Client: The target is a type II toxin-antitoxin system RelE/ParE family toxin from Balneolaceae: MAEKLPVIWSRESSAKVEEIKAYLLEEWSKKEVESFLKELKSFEDRIELFPKLYPASQKRSNMRKAVITKQQSVIYQVLESTIQIVTILDNRQDN

The starting minibinder is: MSKKVEETEKFKNFKAKLDEAIGIIFNNLHDKETIIEAFDELFEKIRKLKGKDFNDEQYKYLIKYVKKYHKLYLKILEEKLNQ

Structure prediction before any mutation:
């Protein structure tokens, strides 16, 4: 219903999703890929309704960090009329 | 509060999302500003749905429900910081 902000995925964040999917499929299985996508969809649904649910990232203006799994965090911005997904951080590959 | 409130499909769906959001706020129970900002947003969303998706009794129930967790979480945080 009408109180949702549209979520826009940047080119970088979309590429990160594909990289993570490829990693999970190669190193684990389709089951882990499906779980990851389910978590992303659930996250997207949450912030559409509650854009400010997750804490601000290091006091930067309008940037927020959401831990969505043990291994992945999403960096996003809440703008006047949209939510912008900036990137995904993958802690497993955080060398 | 008892379960005397009408449980329409829209009410149940929103409450499920609200429950999930409240749980996420608990997982980020690190500082007062985060708690206040997140709960303020929950209250604003409920207020905007009054008279649209929710009747007066559903609205009152949701406000009271969220207020309970808001108070509880602030108390838990204060106890953590005073240890």
């Amino acid at each position: 219903m009408a109180e949702k902000l549209p979520v826009i995925w940047s080119r970088e964040s979309s590429a990160k999703v594909e990289e993570i999917k490829a990693y999970l499929l190669e190193e684990w299985s389709k089951k882990e890929v499906e779980s990851f996508l389910k978590e992303l969809k659930s996250f997207e649904d949450r912030i559409e309704l509650f854009p400010k649910l997750y804490p601000a990232s290091q006091k930067r203006s309008n940037m927020r960090k959401a831990v969505i799994t043990k291994q992945q965090s999403v960096i996003y911005q809440v703008l006047e009329s949209t939510i912008q997904i900036v990137t995904i951080l993958d802690n497993r590959q955080d060398n | 509060m008892s379960k005397k409130v009408e449980e329409t499909e829209k009410f149940k769906n929103f409450k499920a999302k609200l429950d999930e959001a409240i749980g996420i706020i608990f997982n980020n129970l690190h500082d007062k500003e985060t708690i206040i900002e997140a709960f303020d947003e929950l209250f604003e969303k409920i207020r905007k749905l009054k008279g649209k998706d929710f009747n007066d009794e559903q609205y009152k129930y949701l406000i009271k429900y969220v207020k309970k967790y808001h108070k509880l979480y602030l108390k838990i945080l204060e106890e953590k910081l005073n240890q």

Consultant: All structures and binding effects here, however plausible, are predicted rather than measured.

Client: What happens with binder edits leucine 18 to methionine and glutamate 37 to serine?

Consultant: The candidate is far inferior by the score, with no reliable binding pose. Binder Leu18, in helix 1, only grazes target Phe50. Binder Glu37, in helix 2, touches target Lys52 and forms a salt bridge with Arg64, which serine cannot do. Either edit could be responsible.

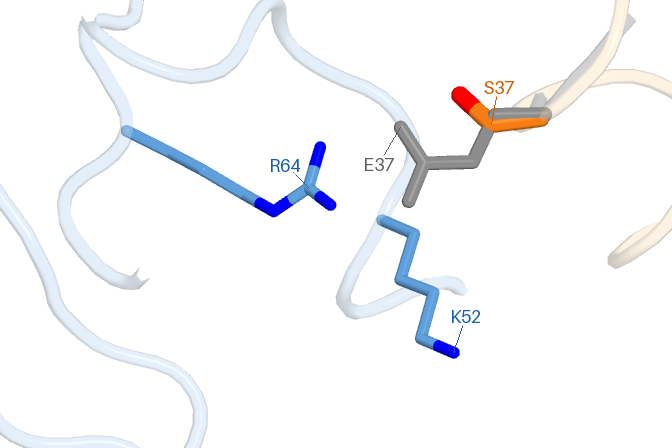
Glutamate 37 to serine near target Lys52 and Arg64, with the old side chain gray, the new orange and target residues blue. Each close-up shows one of several predicted models, with close polar atoms joined by dashes; the text counts only contacts that most of the models share.

Client: And leucine 18 to phenylalanine, asparagine 28 to arginine and leucine 42 to aspartate?

Consultant: These are far inferior by the score, and placement becomes uncertain. The binder's loop residue Asn28 rests on target Pro55, and its helix 2 residue Leu42 on Phe50. A charge against that aromatic ring is a plausible cost.

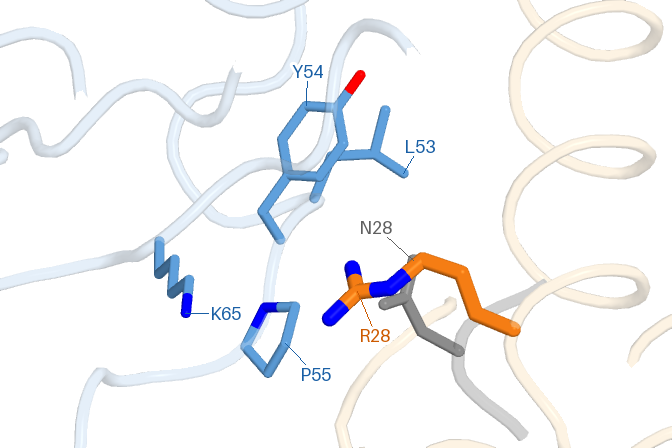
Asparagine 28 to arginine, overlaid on the parent's pose, near target Leu53, Tyr54, Pro55 and Lys65.

Client: Glutamate 20 to tyrosine, glutamate 37 to arginine and leucine 42 to tyrosine?

Consultant: By the score this is far inferior, with no dependable pose. Binder Glu20, in helix 1, pairs with target Arg46. Both that salt bridge and the one to target Arg64 lose their acid, and the new arginine may repel Arg64.

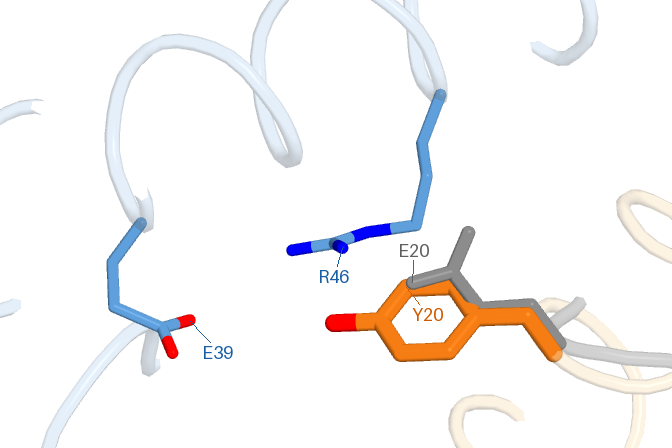
Glutamate 20 to tyrosine, overlaid on the parent's pose, near target Glu39 and Arg46.

Client: What about lysine 45 to tryptophan with lysine 52 to tyrosine?

Consultant: The pair is far inferior by the score and leaves the pose unresolved. Binder Lys45, in helix 2, lies against target Phe50 and hydrogen-bonds to the backbone of Glu3 and Leu49, which a rigid ring probably cannot reproduce. The binder's own Lys52, in a loop, has no lasting target contact.

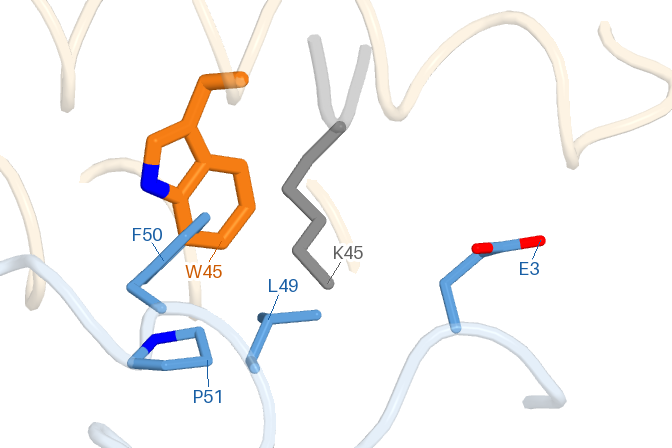
Lysine 45 to tryptophan, overlaid on the parent's pose, near target Glu3, Leu49, Phe50 and Pro51.

Client: Alanine 21 to glutamate, leucine 42 to alanine and lysine 45 to arginine?

Consultant: Far inferior by the score, without a credible complex. Binder Ala21, in helix 1, nestles against target Phe50 and Leu53. Glutamate could bury a charge there, while alanine at binder position 42 offers Phe50 less cover.

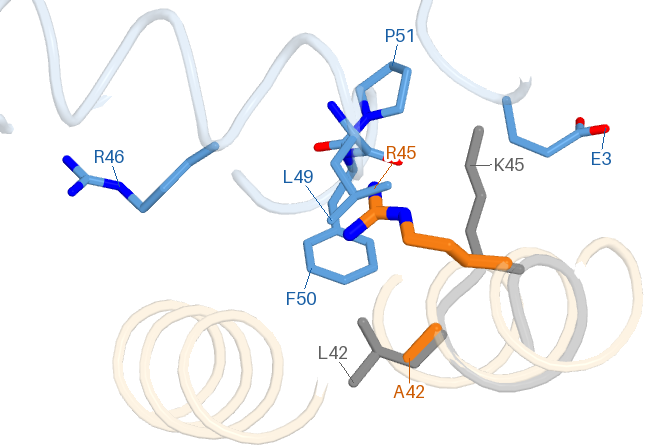
Lysine 45 to arginine and leucine 42 to alanine, overlaid on the parent's pose, near target Glu3, Arg46, Leu49, Phe50 and Pro51.

Client: Leucine 18 to arginine, alanine 21 to isoleucine and isoleucine 25 to lysine?

Consultant: The result is far inferior by the score, and no clear pose emerges. Binder Ile25, in helix 1, touches target Leu53. Two charges and a bulkier side chain probably suit the hydrophobic Phe50 and Leu53 patch poorly.

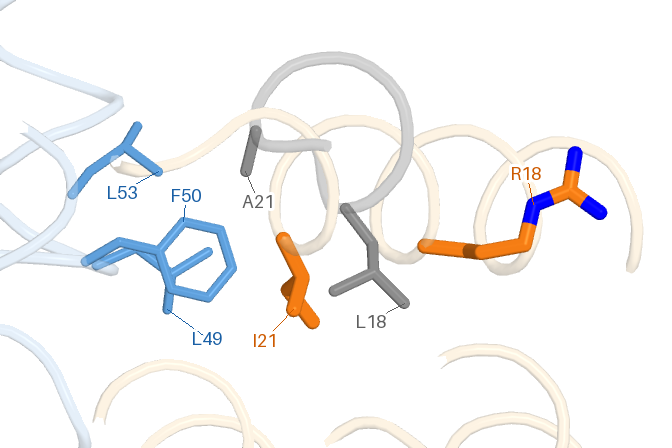
Alanine 21 to isoleucine and leucine 18 to arginine, overlaid on the parent's pose, near target Leu49, Phe50 and Leu53.

Client: How do glutamate 37 to glutamine and aspartate 53 to tryptophan fare?

Consultant: They are about level by the score, so the parent sequence stays. Binder Gln37 gives up the contacts with target Lys52 and Arg64, while the previously unengaged loop position 53 now reaches target Glu3 and Leu49. Gains may offset losses, but the Arg64 bridge appears dispensable here.

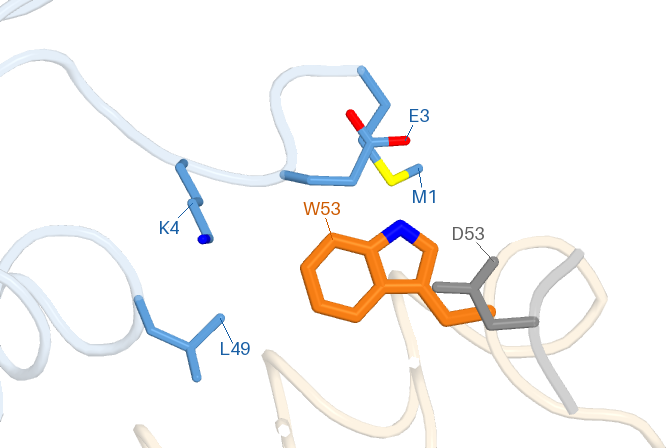
Aspartate 53 to tryptophan near target Met1, Glu3, Lys4 and Leu49.

Client: Threonine 34 to asparagine and glutamate 41 to tyrosine?

Consultant: That candidate is far inferior by the score and has no settled pose. In binder helix 2, Thr34 touches target Pro55, while Glu41 lies along Phe50, Pro51 and Lys52 and hydrogen-bonds to the backbone of Lys52 and Leu53. Tyrosine likely disrupts that fit.

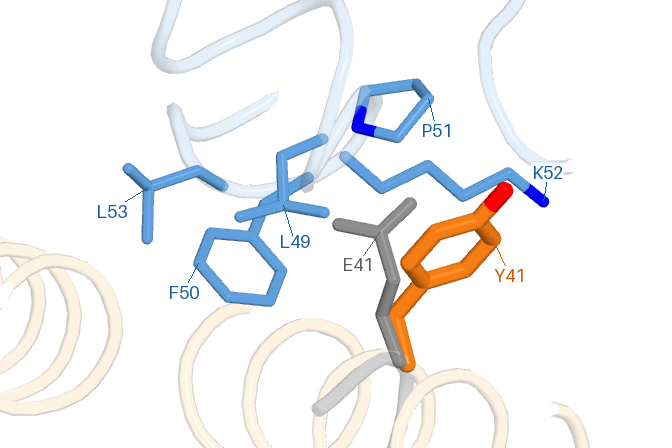
Glutamate 41 to tyrosine near target Leu49, Phe50, Pro51, Lys52 and Leu53.

Client: Glutamate 41 to isoleucine with lysine 45 to tyrosine?

Consultant: By the score, far inferior, with placement in doubt. Both binder side chains that hydrogen-bond to the target's backbone are replaced, and hydrophobic bulk seems a poor substitute.

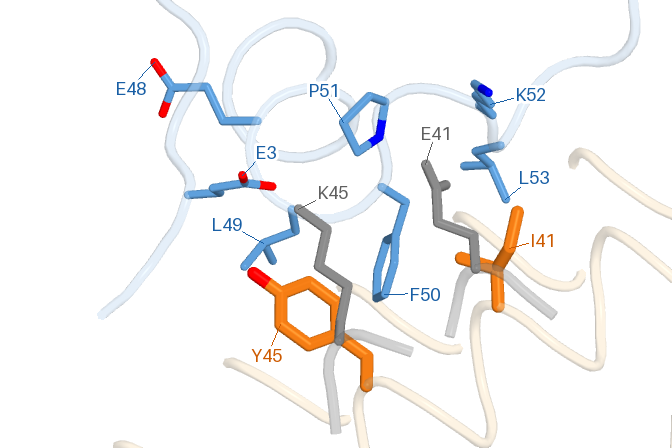
Glutamate 41 to isoleucine and lysine 45 to tyrosine near target Glu3, Glu48, Leu49, Phe50, Pro51, Lys52 and Leu53.

Client: Lysine 17 to glutamine and glutamate 33 to proline?

Consultant: Together they are far inferior by the score, yielding no trustworthy pose. Binder Lys17, in helix 1, touches target Leu49 and sits near the like-charged Lys4. Binder Glu33 has no stable target contact, but proline might distort helix 2.

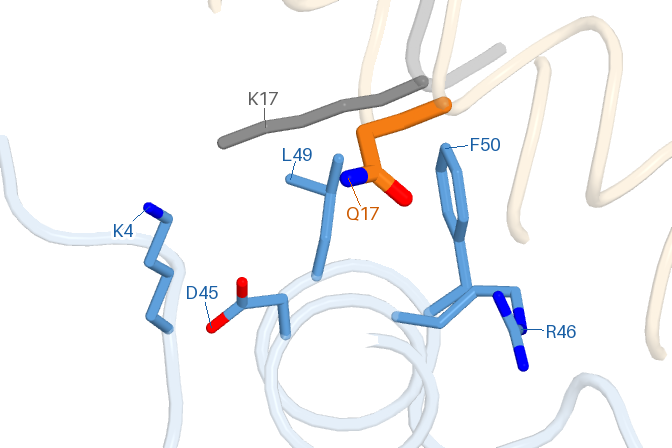
Lysine 17 to glutamine near target Lys4, Asp45, Arg46, Leu49 and Phe50.

Client: Phenylalanine 14 to valine, isoleucine 24 to glutamate and glutamate 41 to tryptophan?

Consultant: This set is far inferior by the score and finds no convincing pose. In binder helix 1, Phe14 covers target Leu49 and Phe50, and Ile24 meets Arg46, Leu53 and Tyr54. The edits probably weaken that packing, besides removing binder Glu41's hydrogen bonds.

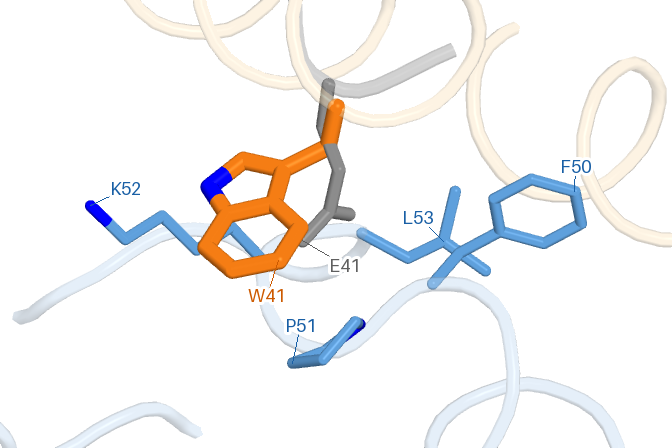
Glutamate 41 to tryptophan near target Phe50, Pro51, Lys52 and Leu53.

Client: Glutamate 20 to glycine, glutamate 41 to arginine and lysine 48 to phenylalanine?

Consultant: The candidate comes out far inferior by the score, its pose undetermined. Glycine cannot pair with target Arg46, and arginine cannot accept backbone hydrogen bonds as glutamate does. Binder Lys48, in helix 2, touches target Glu3, so another possibly helpful charge disappears.

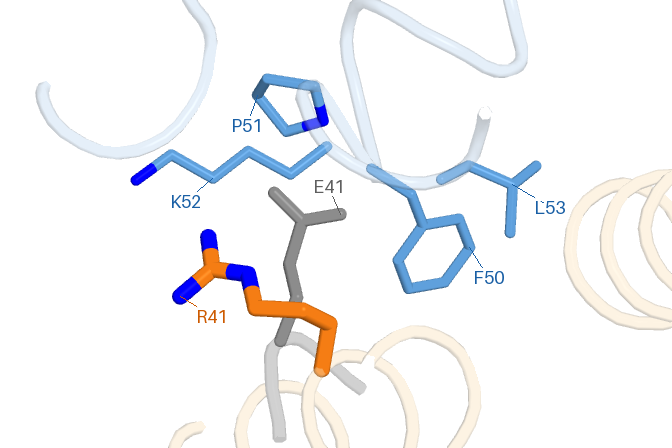
Glutamate 41 to arginine near target Phe50, Pro51, Lys52 and Leu53.

Client: Glutamate 33 to tryptophan and aspartate 53 to glutamine?

Consultant: The score is essentially unchanged, and the starting design remains the parent sequence. Binder Trp33 stays clear of the target, while binder Gln53 touches target Met1. Both positions seem tolerant.

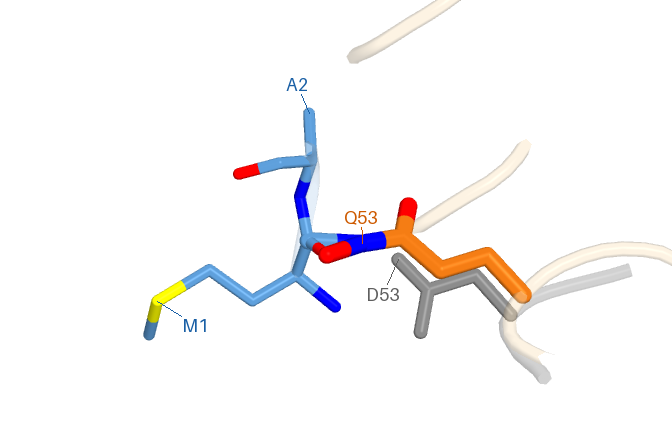
Aspartate 53 to glutamine near target Met1 and Ala2.

Client: Lysine 17 to arginine with lysine 48 to glutamate?

Consultant: This is superior by the score and becomes the parent sequence. Binder Arg17 keeps the contact with target Leu49, without the close approach to Lys4, which may ease repulsion. Binder Glu48 leaves target Glu3 and only brushes Ala2. Binder Lys45 trades its hydrogen bond to target Leu49 for packing. Neither edit can be credited alone.

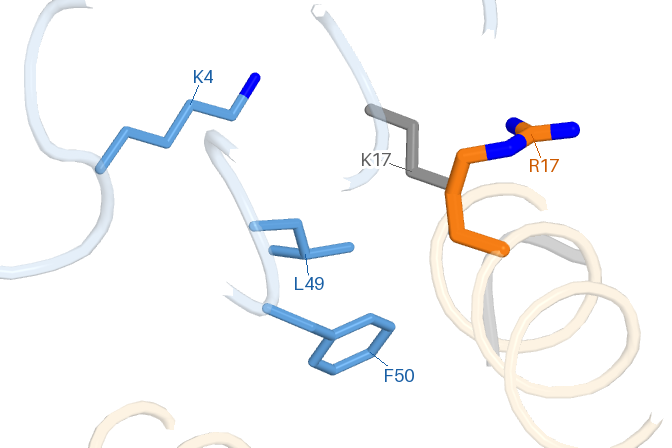
Lysine 17 to arginine near target Lys4, Leu49 and Phe50.

Client: Phenylalanine 14 to isoleucine, glutamate 37 to phenylalanine and leucine 42 to valine?

Consultant: Against the new parent sequence, they are far inferior by the score, with no reliable pose. Two binder side chains touching target Phe50 shrink, probably loosening the packing, and the bridge to target Arg64 loses its acid.

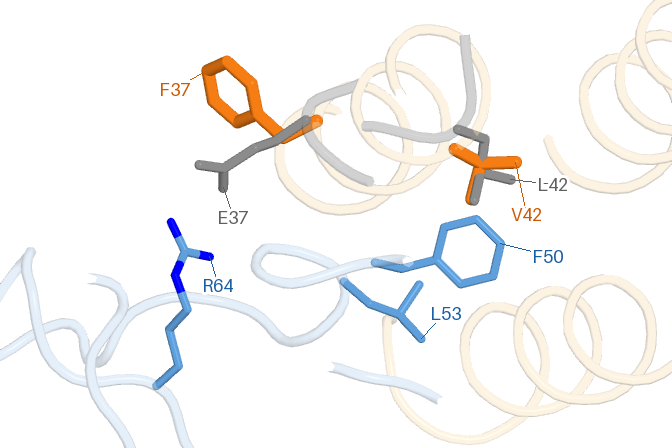
Leucine 42 to valine and glutamate 37 to phenylalanine near target Phe50, Leu53 and Arg64.

Client: Glutamate 20 to aspartate and glycine 23 to serine?

Consultant: The pair is superior by the score, and both carry forward. In the parent sequence, binder Glu20 now scarcely reaches target Arg46; the shorter aspartate restores the salt bridge. Binder Ser23 makes no steady target contact but might stabilize helix 1. Binder Arg17 also gains a hydrogen bond to target Asp45's backbone, although it nears Lys4.

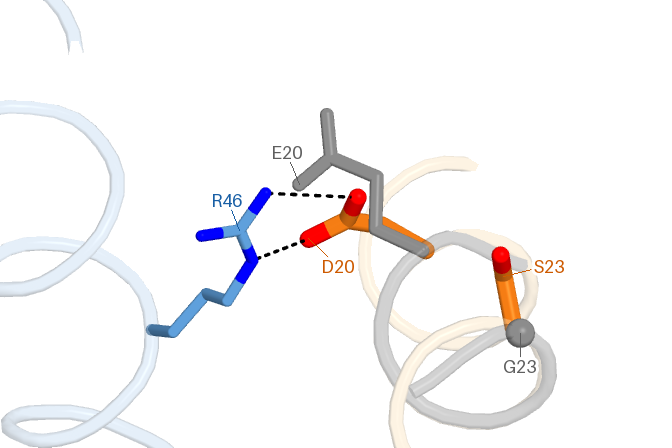
Glutamate 20 to aspartate and glycine 23 to serine near target Arg46.

Client: Isoleucine 24 to valine, threonine 34 to serine and leucine 42 to methionine?

Consultant: By the score this candidate is superior, making it the parent sequence. Each keeps its target partners: Val24 has Arg46, Leu53 and Tyr54, Ser34 has Pro55, and Met42 has Phe50. Target Phe50 gains binder Leu18 and loses Phe14. Smaller or more flexible side chains may seat the helices better, though the contacts do not settle why.

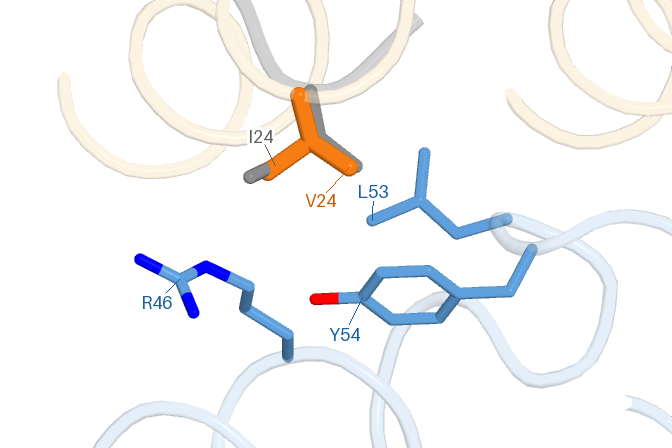
Isoleucine 24 to valine near target Arg46, Leu53 and Tyr54.

Client: Methionine 1 to glutamine and glutamate 41 to aspartate?

Consultant: They are roughly equal to the parent sequence by the score and are not kept. Binder position 1 stays off the interface. Binder Asp41 loses target Pro51 but retains Phe50, Lys52 and the hydrogen bond to Lys52's backbone, suggesting that a shorter acid suffices.

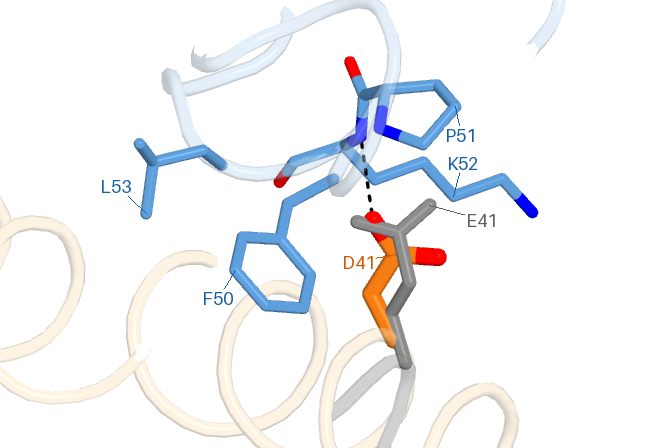
Glutamate 41 to aspartate near target Phe50, Pro51, Lys52 and Leu53.

Client: Which design is best overall?

Consultant: The one carrying Arg17, Asp20, Ser23, Val24, Ser34, Met42 and Glu48 is far superior to the start by the score, with a confidently predicted interface: MSKKVEETEKFKNFKARLDDAISVIFNNLHDKESIIEAFDEMFEKIRELKGKDFNDEQYKYLIKYVKKYHKLYLKILEEKLNQ

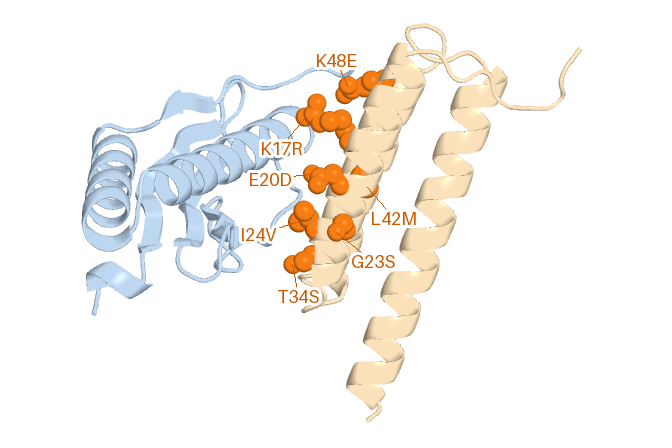
The final complex, with the target pale blue, the binder pale orange and side chains differing from the start as orange spheres.

Client: What does this target want from a binder?

Consultant: The predictions favor two helices covering target Leu49, Phe50 and Leu53 with the binder's hydrophobic Phe14, Leu18, Ala21, Val24, Ile25 and Met42, plus a small residue at 34 against target Pro55.

Around that core, they favor an acid at binder position 41 and lysine at 45 to hydrogen-bond with the target's backbone, aspartate at 20 for target Arg46, and arginine at 17 for target Asp45 and Leu49. Binder position 37 accepts glutamate or glutamine.

They disfavor charges in the hydrophobic core, aromatic residues at binder positions 41 and 45, shortened side chains at 14 and 42, and proline at 33. Because every edit comes in combination, these preferences remain inferences.